# Antibody mutations against a Clostridium DUF2922 domain-containing protein

The target, a DUF2922 domain-containing protein from Clostridium: MSKTLKLKFSNASGKNVSINIPNISDAVTSDQVKLLTSDIISKAIFTSQGGSLKKVISADLVENKTTNLLQ

The starting antibody Fv, with VH and VL each numbered sequentially: VH: EVQLVQSGAEVKKPGSSVKVSCKASGGTFRRFAISWVRQAPGQGLEWMGGIIILIGFKNYAQKFQGRVTITADESTSTAYMELSSLRSEDTAVYYCARDELKNDNDAPSWGQGTLVTVSS VL: NFMLTQPHSVSESPGKTVTISCTRSSGGKIGKGIYWYQQRPGSAPTTVIYRADKRASGVPDRFSGSIDSSSNSASLTISGLKTEDEADYYCQSGGRFGFDLVFGGGTKLTVL

This is the structural model for those sequences.
């Protein structure tokens, strides 16, 4: 099953900003996610109305299940 | 210094597929983010898609969704882009370009380009 | 999504200074994730400026980059123009490579 990596950051204004990365396997590790989120902040590759991303709030691997109840 | 060496020029017929390779030397390949960018004759740069190798994340421009496949082989330090259902408007120079995660003092580097000509 | 707008062409005499603009459309503020590429005829692009204002290795210090938040734009400034600076220049924004990248339309610089 593929999952979504949901990243939440705070910006310079203290507001939360979410970045979702779809189609991530269960094999993704905490160390890989820390490397990615640190890179996103240090390279300032995303910006928001409230300024640059400053801090990682959370990183969650989310799975959505859909069951066809008509089968 | 990271160098990206691409496969040679190709001449293709409409309806066929092409697979372009991009071999990296130097750097830490698994930490690369690689984009594929094409340039039709006399035109600007057009992003096709990319891969973040570390986490296996692939993303494709909407225009190419369904026709483009991007892969990477860590054992050979080589990325690939395959474009299917070729048509004459796909005639272009295809570039790979890369950035490296957690290397804030390294500028992105570009491959030399691969000319793909689609003609009947 | 957004667009990056560049002038189609600019020209200036050797020794002078030129500024090439790169304006982001609505839907977000321009940030330091801005890159400038130089492409000479028949050649691959090369990076001249990364992360808005950092020069790539080997790029002369007469090349500089900046951000203007009030106009939501980035600029590439080339002082002391030389004939070898004649090239197409592209700005690029968006996420890092492997995310959605947006290129400007390119600017042809002519040095007369």

All structures and binding changes described here are computational predictions, not measurements.

1. VH R31 rests against target L35, and VH F57 against target I21 and P22. Is it true that VH R31M with VH F57T would impair recognition? Yes, predicted recognition suffers. The candidate cannot be placed reliably on the target. Losing the aromatic ring may cost packing, but either mutation could be responsible.

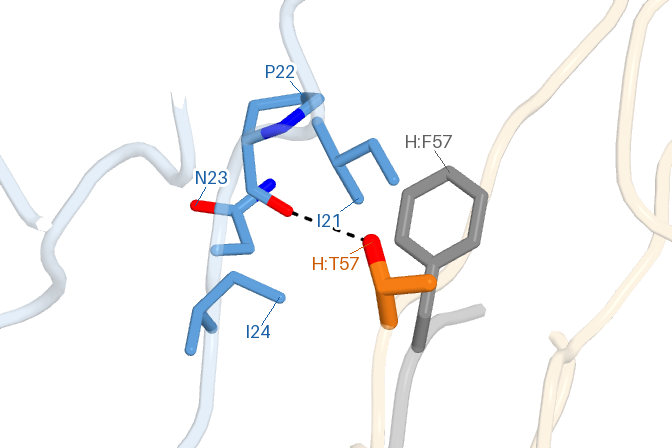
VH F57T near target I21 and P22, with the old side chain gray, the new one orange and target residues blue. Each close-up shows one of several predicted models, with close polar atoms joined by dashes; only those that persist from model to model count as bonds in the text.

2. VH K102 touches target L35 and hydrogen-bonds to S38 and D39, while VH D104 hydrogen-bonds to target S42. Is VH K102T with VH D104Y an upgrade over the start? No, it is a large predicted downgrade. No dependable binding pose emerges, perhaps because the pair disturbs CDR-H3's hydrogen bonds along the target helix.

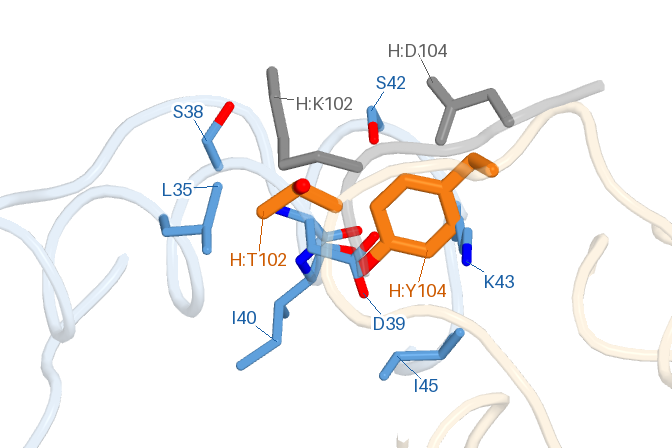
VH K102T and D104Y, overlaid on the earlier pose, near target L35, S38, D39 and S42.

3. VH D99 forms a salt bridge with target K43, and VL G95 grazes target I45 and F46. Would VH D99N with VL G95V be expected to raise or lower binding? Lower it, most likely. The new contacts are uncertain. Neutral asparagine cannot keep the salt bridge, and valine may crowd CDR-L3, but their effects cannot be separated.

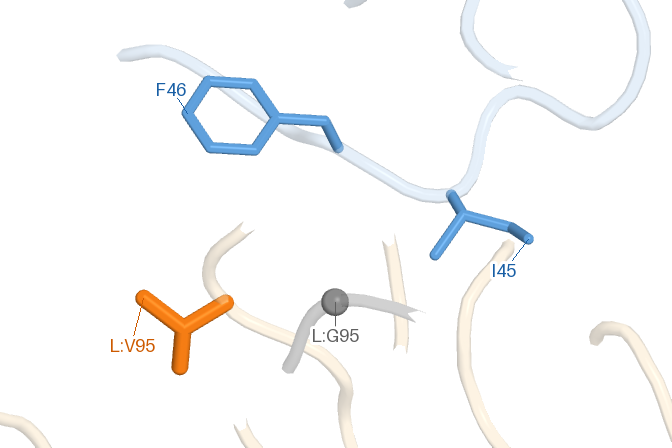
VL G95V beside target I45 and F46.

4. VH I55, in CDR-H2, nestles among target I21, I24 and V28. Would VH I55W impair recognition? Yes, severely, according to the prediction. The candidate has no convincing pose. Tryptophan is hydrophobic too, but probably too bulky for this patch.

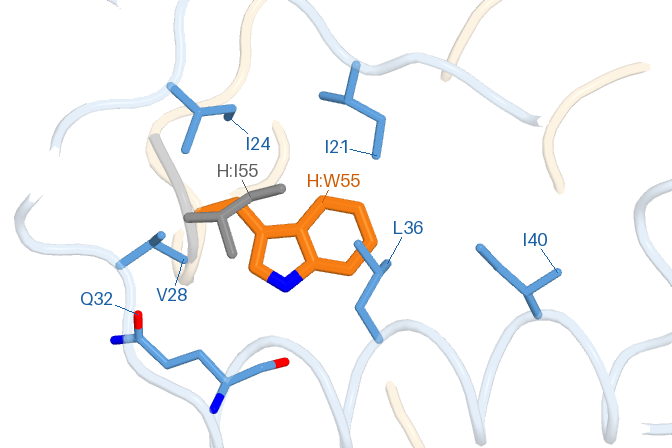
VH I55W, overlaid on the earlier pose, among target I21, I24, V28 and L36.

5. VH L101 lies against target L35, L36 and D39, while VL G94 just reaches target I45. Is VH L101I with VL G94Y an upgrade? Yes, predicted binding improves, and both mutations carry forward. Isoleucine keeps the same partners, and tyrosine packs against target I45. VL F99 also gains target I40, although VL G33 loses a backbone hydrogen bond to target A44. Added hydrophobic contact may explain the gain, though neither mutation is tested alone.

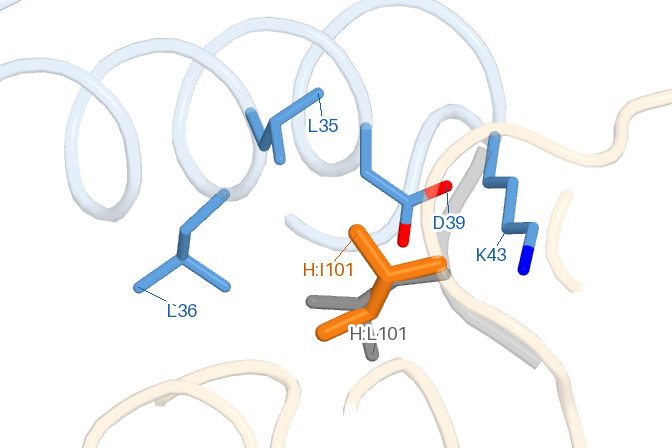
VH L101I beside target L35, L36 and D39.

6. VH K102 contacts target L35, S38 and D39. VL R96, initially salt-bridged to target D39, now only brushes F46. Relative to the best design so far, would VH K102E with VL R96Y raise or lower binding? It is expected to lower it sharply. The pose is unresolved, but repulsion between the new glutamate and target D39 is one plausible contributor.

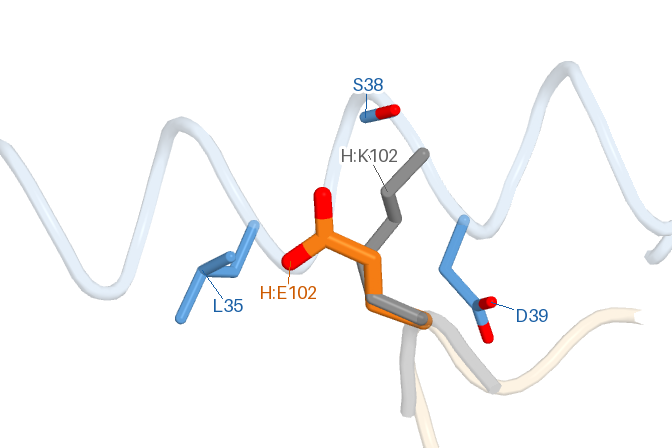
VH K102E near target L35, S38 and D39.

7. VH L54 leans on target Q32 and L35. Is it true that VH L54K would impair recognition? Yes, modelled recognition is far poorer. No trustworthy pose shows why, but charged lysine is probably a poor substitute for leucine against the nonpolar side chain of target L35.

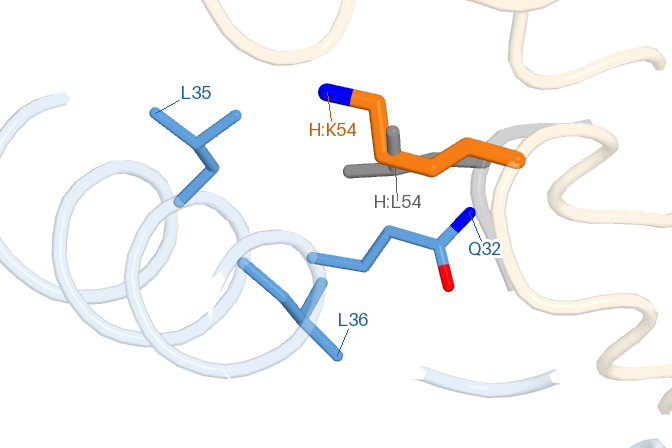
VH L54K near target Q32, L35 and L36.

8. VL R51 hydrogen-bonds to the backbone of target S42, and VL Y94 covers target I45. Is VL R51K with VL Y94A an upgrade? No, it is a steep computed downgrade. Lysine touches target K43 without that hydrogen bond, while alanine still meets target I45 but offers less surface. Either loss could matter.

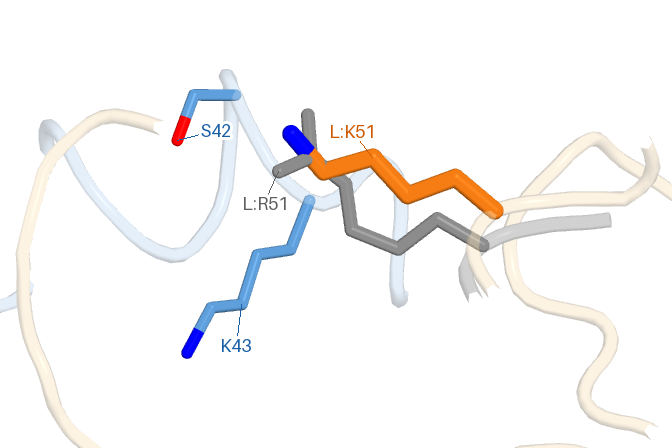
VL R51K beside target S42 and K43.

9. VL G33, in CDR-L1, lightly touches target K43 and A44. Would VL G33Y be expected to raise or lower binding? Lower it, and by a lot. The candidate finds no reliable placement. Glycine probably allows a close approach that a tyrosine ring would block.

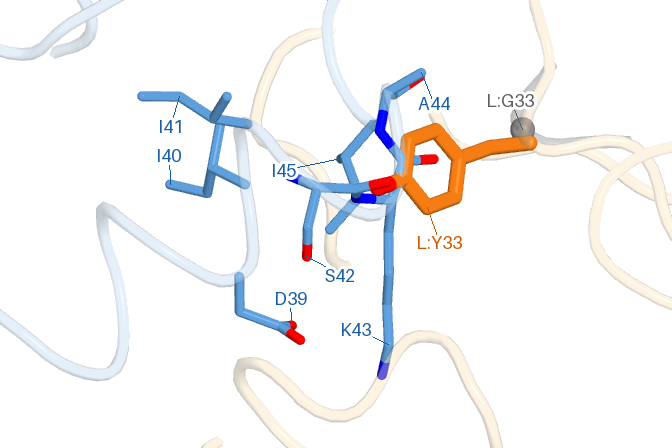
VL G33Y, overlaid on the earlier pose, near target S42, K43 and A44.

10. VH I101 sits against target L35, L36 and D39. Would VH I101M impair recognition? Yes, the predicted loss is large. Of those partners, methionine keeps only D39. Neighboring VH K102 loses much of its hold on the helix, although VH R31 gains a salt bridge to target D39. Compact, branched isoleucine may seat this loop better than a longer, flexible side chain.

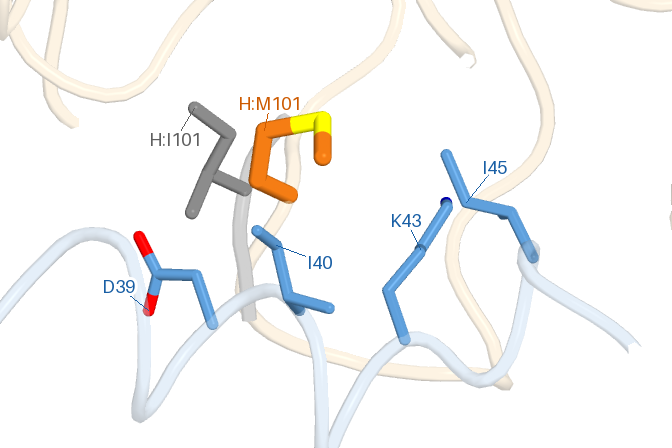
VH I101M, with the earlier binder overlaid on the new pose, near target D39, I40 and K43.

11. VH I55 now contacts target L36 as well as I21, I24 and V28. Is VH I55Y an upgrade over the best design so far? No, it is a major downgrade in modelled binding. As with tryptophan, the pose is uncertain, and the two results suggest that this patch lacks room for a large ring.

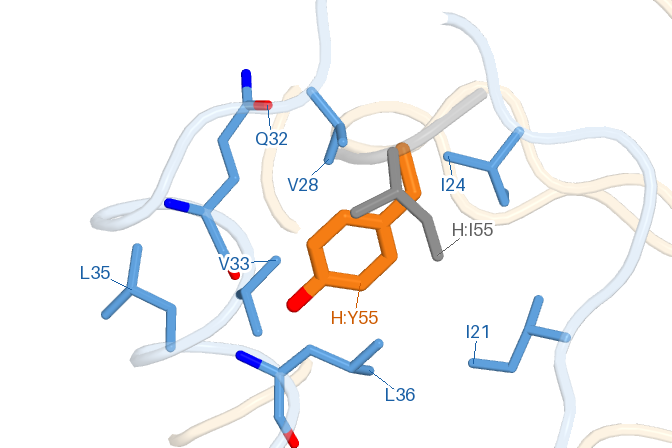
VH I55Y, overlaid on the earlier pose, among target I21, I24, V28 and L36.

12. VH D104 hydrogen-bonds to target S42 but lies near the similarly charged D39, and VL R96 skims target F46. Would VH D104L with VL R96G raise or lower binding? Neither: predicted binding is about the same, and the pair is not kept. Leucine packs against target S42 and K43, while glycine still skims F46. New packing and less repulsion may offset the lost hydrogen bond.

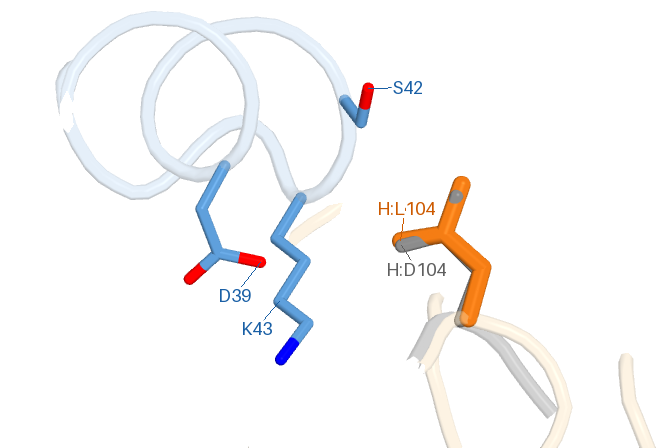
VH D104L beside target D39, S42 and K43.

13. VL F97, in CDR-L3, makes only glancing contact with target F46. Is it true that VL F97S would impair recognition? No, predicted recognition improves, and the mutation is kept. Serine touches target F46 just as lightly, so the contacts do not explain the gain.

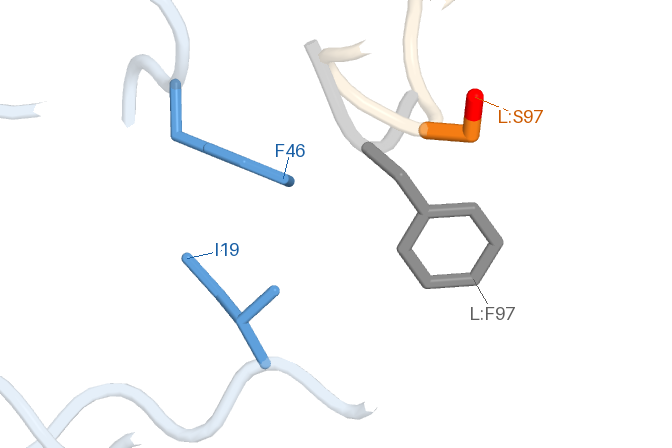
VL F97S near target I19 and F46.

14. VH I101 still rests on target L35, L36 and D39. Is VH I101R an upgrade? No, it is a predicted downgrade. Arginine finds no stable partner, not even acidic target D39. VH K102 loses its backbone hydrogen bond to that residue, while VH R31, L54 and E100 gain contacts. As with methionine, a long side chain seems unable to reproduce isoleucine's fit.

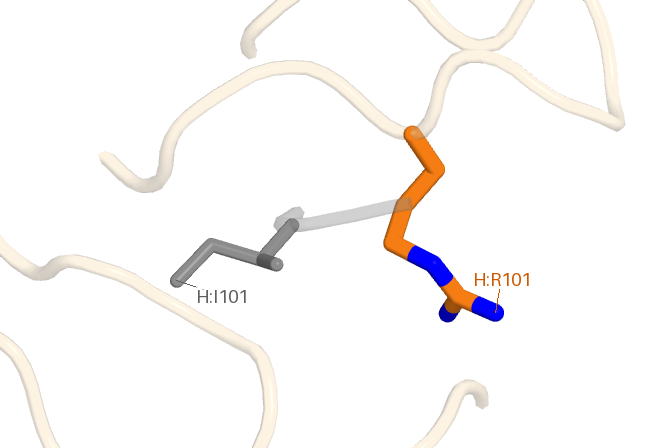
VH I101R, with the earlier binder overlaid on the new pose and no target residue near enough to draw.

15. VH K102 touches target L35 and makes a backbone hydrogen bond to D39, while VL R51 now lies against target K43. Would VH K102G with VL R51L be expected to raise or lower binding? Raise it, most likely, and both are kept. Glycine preserves the hydrogen bond, and leucine the contact with target K43. Backbone hydrogen bonds appear from VH I55 to target S25 and from VH N103 to target K43, and VL F99 reaches target L36. Shedding two long, positive side chains may let the interface settle, but neither mutation can claim the credit alone.

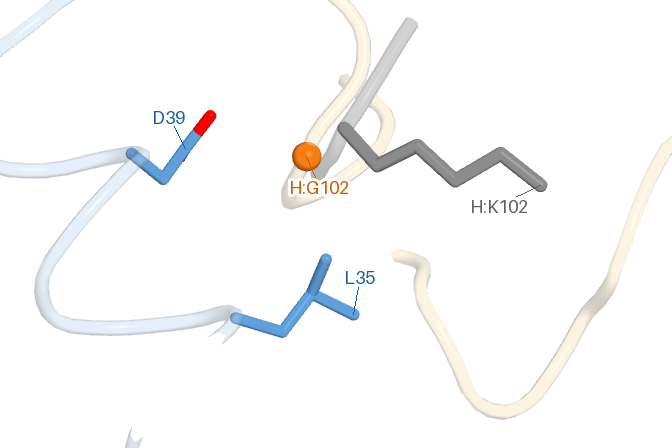
VH K102G beside target L35 and D39.

Candidate 15 is the best overall and is predicted to bind far better than the start. It carries VH L101I and K102G with VL R51L, G94Y and F97S: VH: EVQLVQSGAEVKKPGSSVKVSCKASGGTFRRFAISWVRQAPGQGLEWMGGIIILIGFKNYAQKFQGRVTITADESTSTAYMELSSLRSEDTAVYYCARDEIGNDNDAPSWGQGTLVTVSS VL: NFMLTQPHSVSESPGKTVTISCTRSSGGKIGKGIYWYQQRPGSAPTTVIYLADKRASGVPDRFSGSIDSSSNSASLTISGLKTEDEADYYCQSYGRSGFDLVFGGGTKLTVL

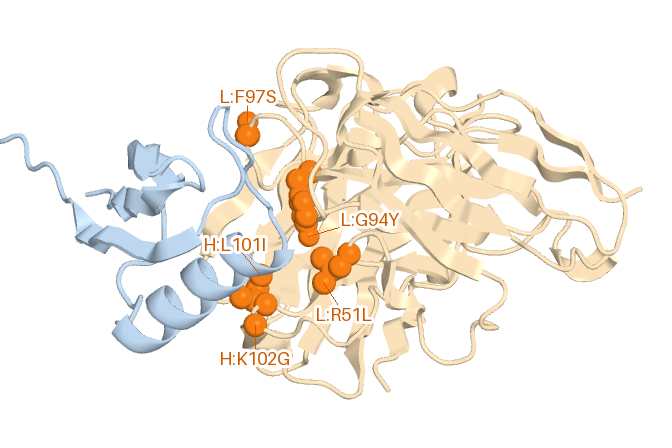
The final complex, with the target pale blue, the binder pale orange and side chains that differ from the start as orange spheres.

For this target, the predictions favor closely fitted hydrophobic side chains. In CDR-H2, these are VH L54 against target Q32 and L35, VH I55 among target I21, I24, V28 and L36, and probably aromatic VH F57 over target I21 and P22. Branched VH I101 suits the target helix at L35 and D39. In CDR-L3, VL Y94 covers target I45, and VL F99, which is never varied, spans target I21, L36, I40, I45 and F46.

The favored design also holds the helix through polar contacts. Acidic VH D99 pairs with target K43, VH E100, G102 and N103 make backbone hydrogen bonds to target K43 or D39, and VH D104 and VL K32 hydrogen-bond to target S42. Glycine at VH 102 and leucine at VL 51 are favored as a pair, and serine is preferred to phenylalanine at VL 97.

The predictions argue against large rings at VH 55 or VL 33, lysine at VH 54, and long, flexible side chains at VH 101. Neutralizing VH D99 or placing an acid at VH 102 also looks risky, though that evidence comes only from paired mutations.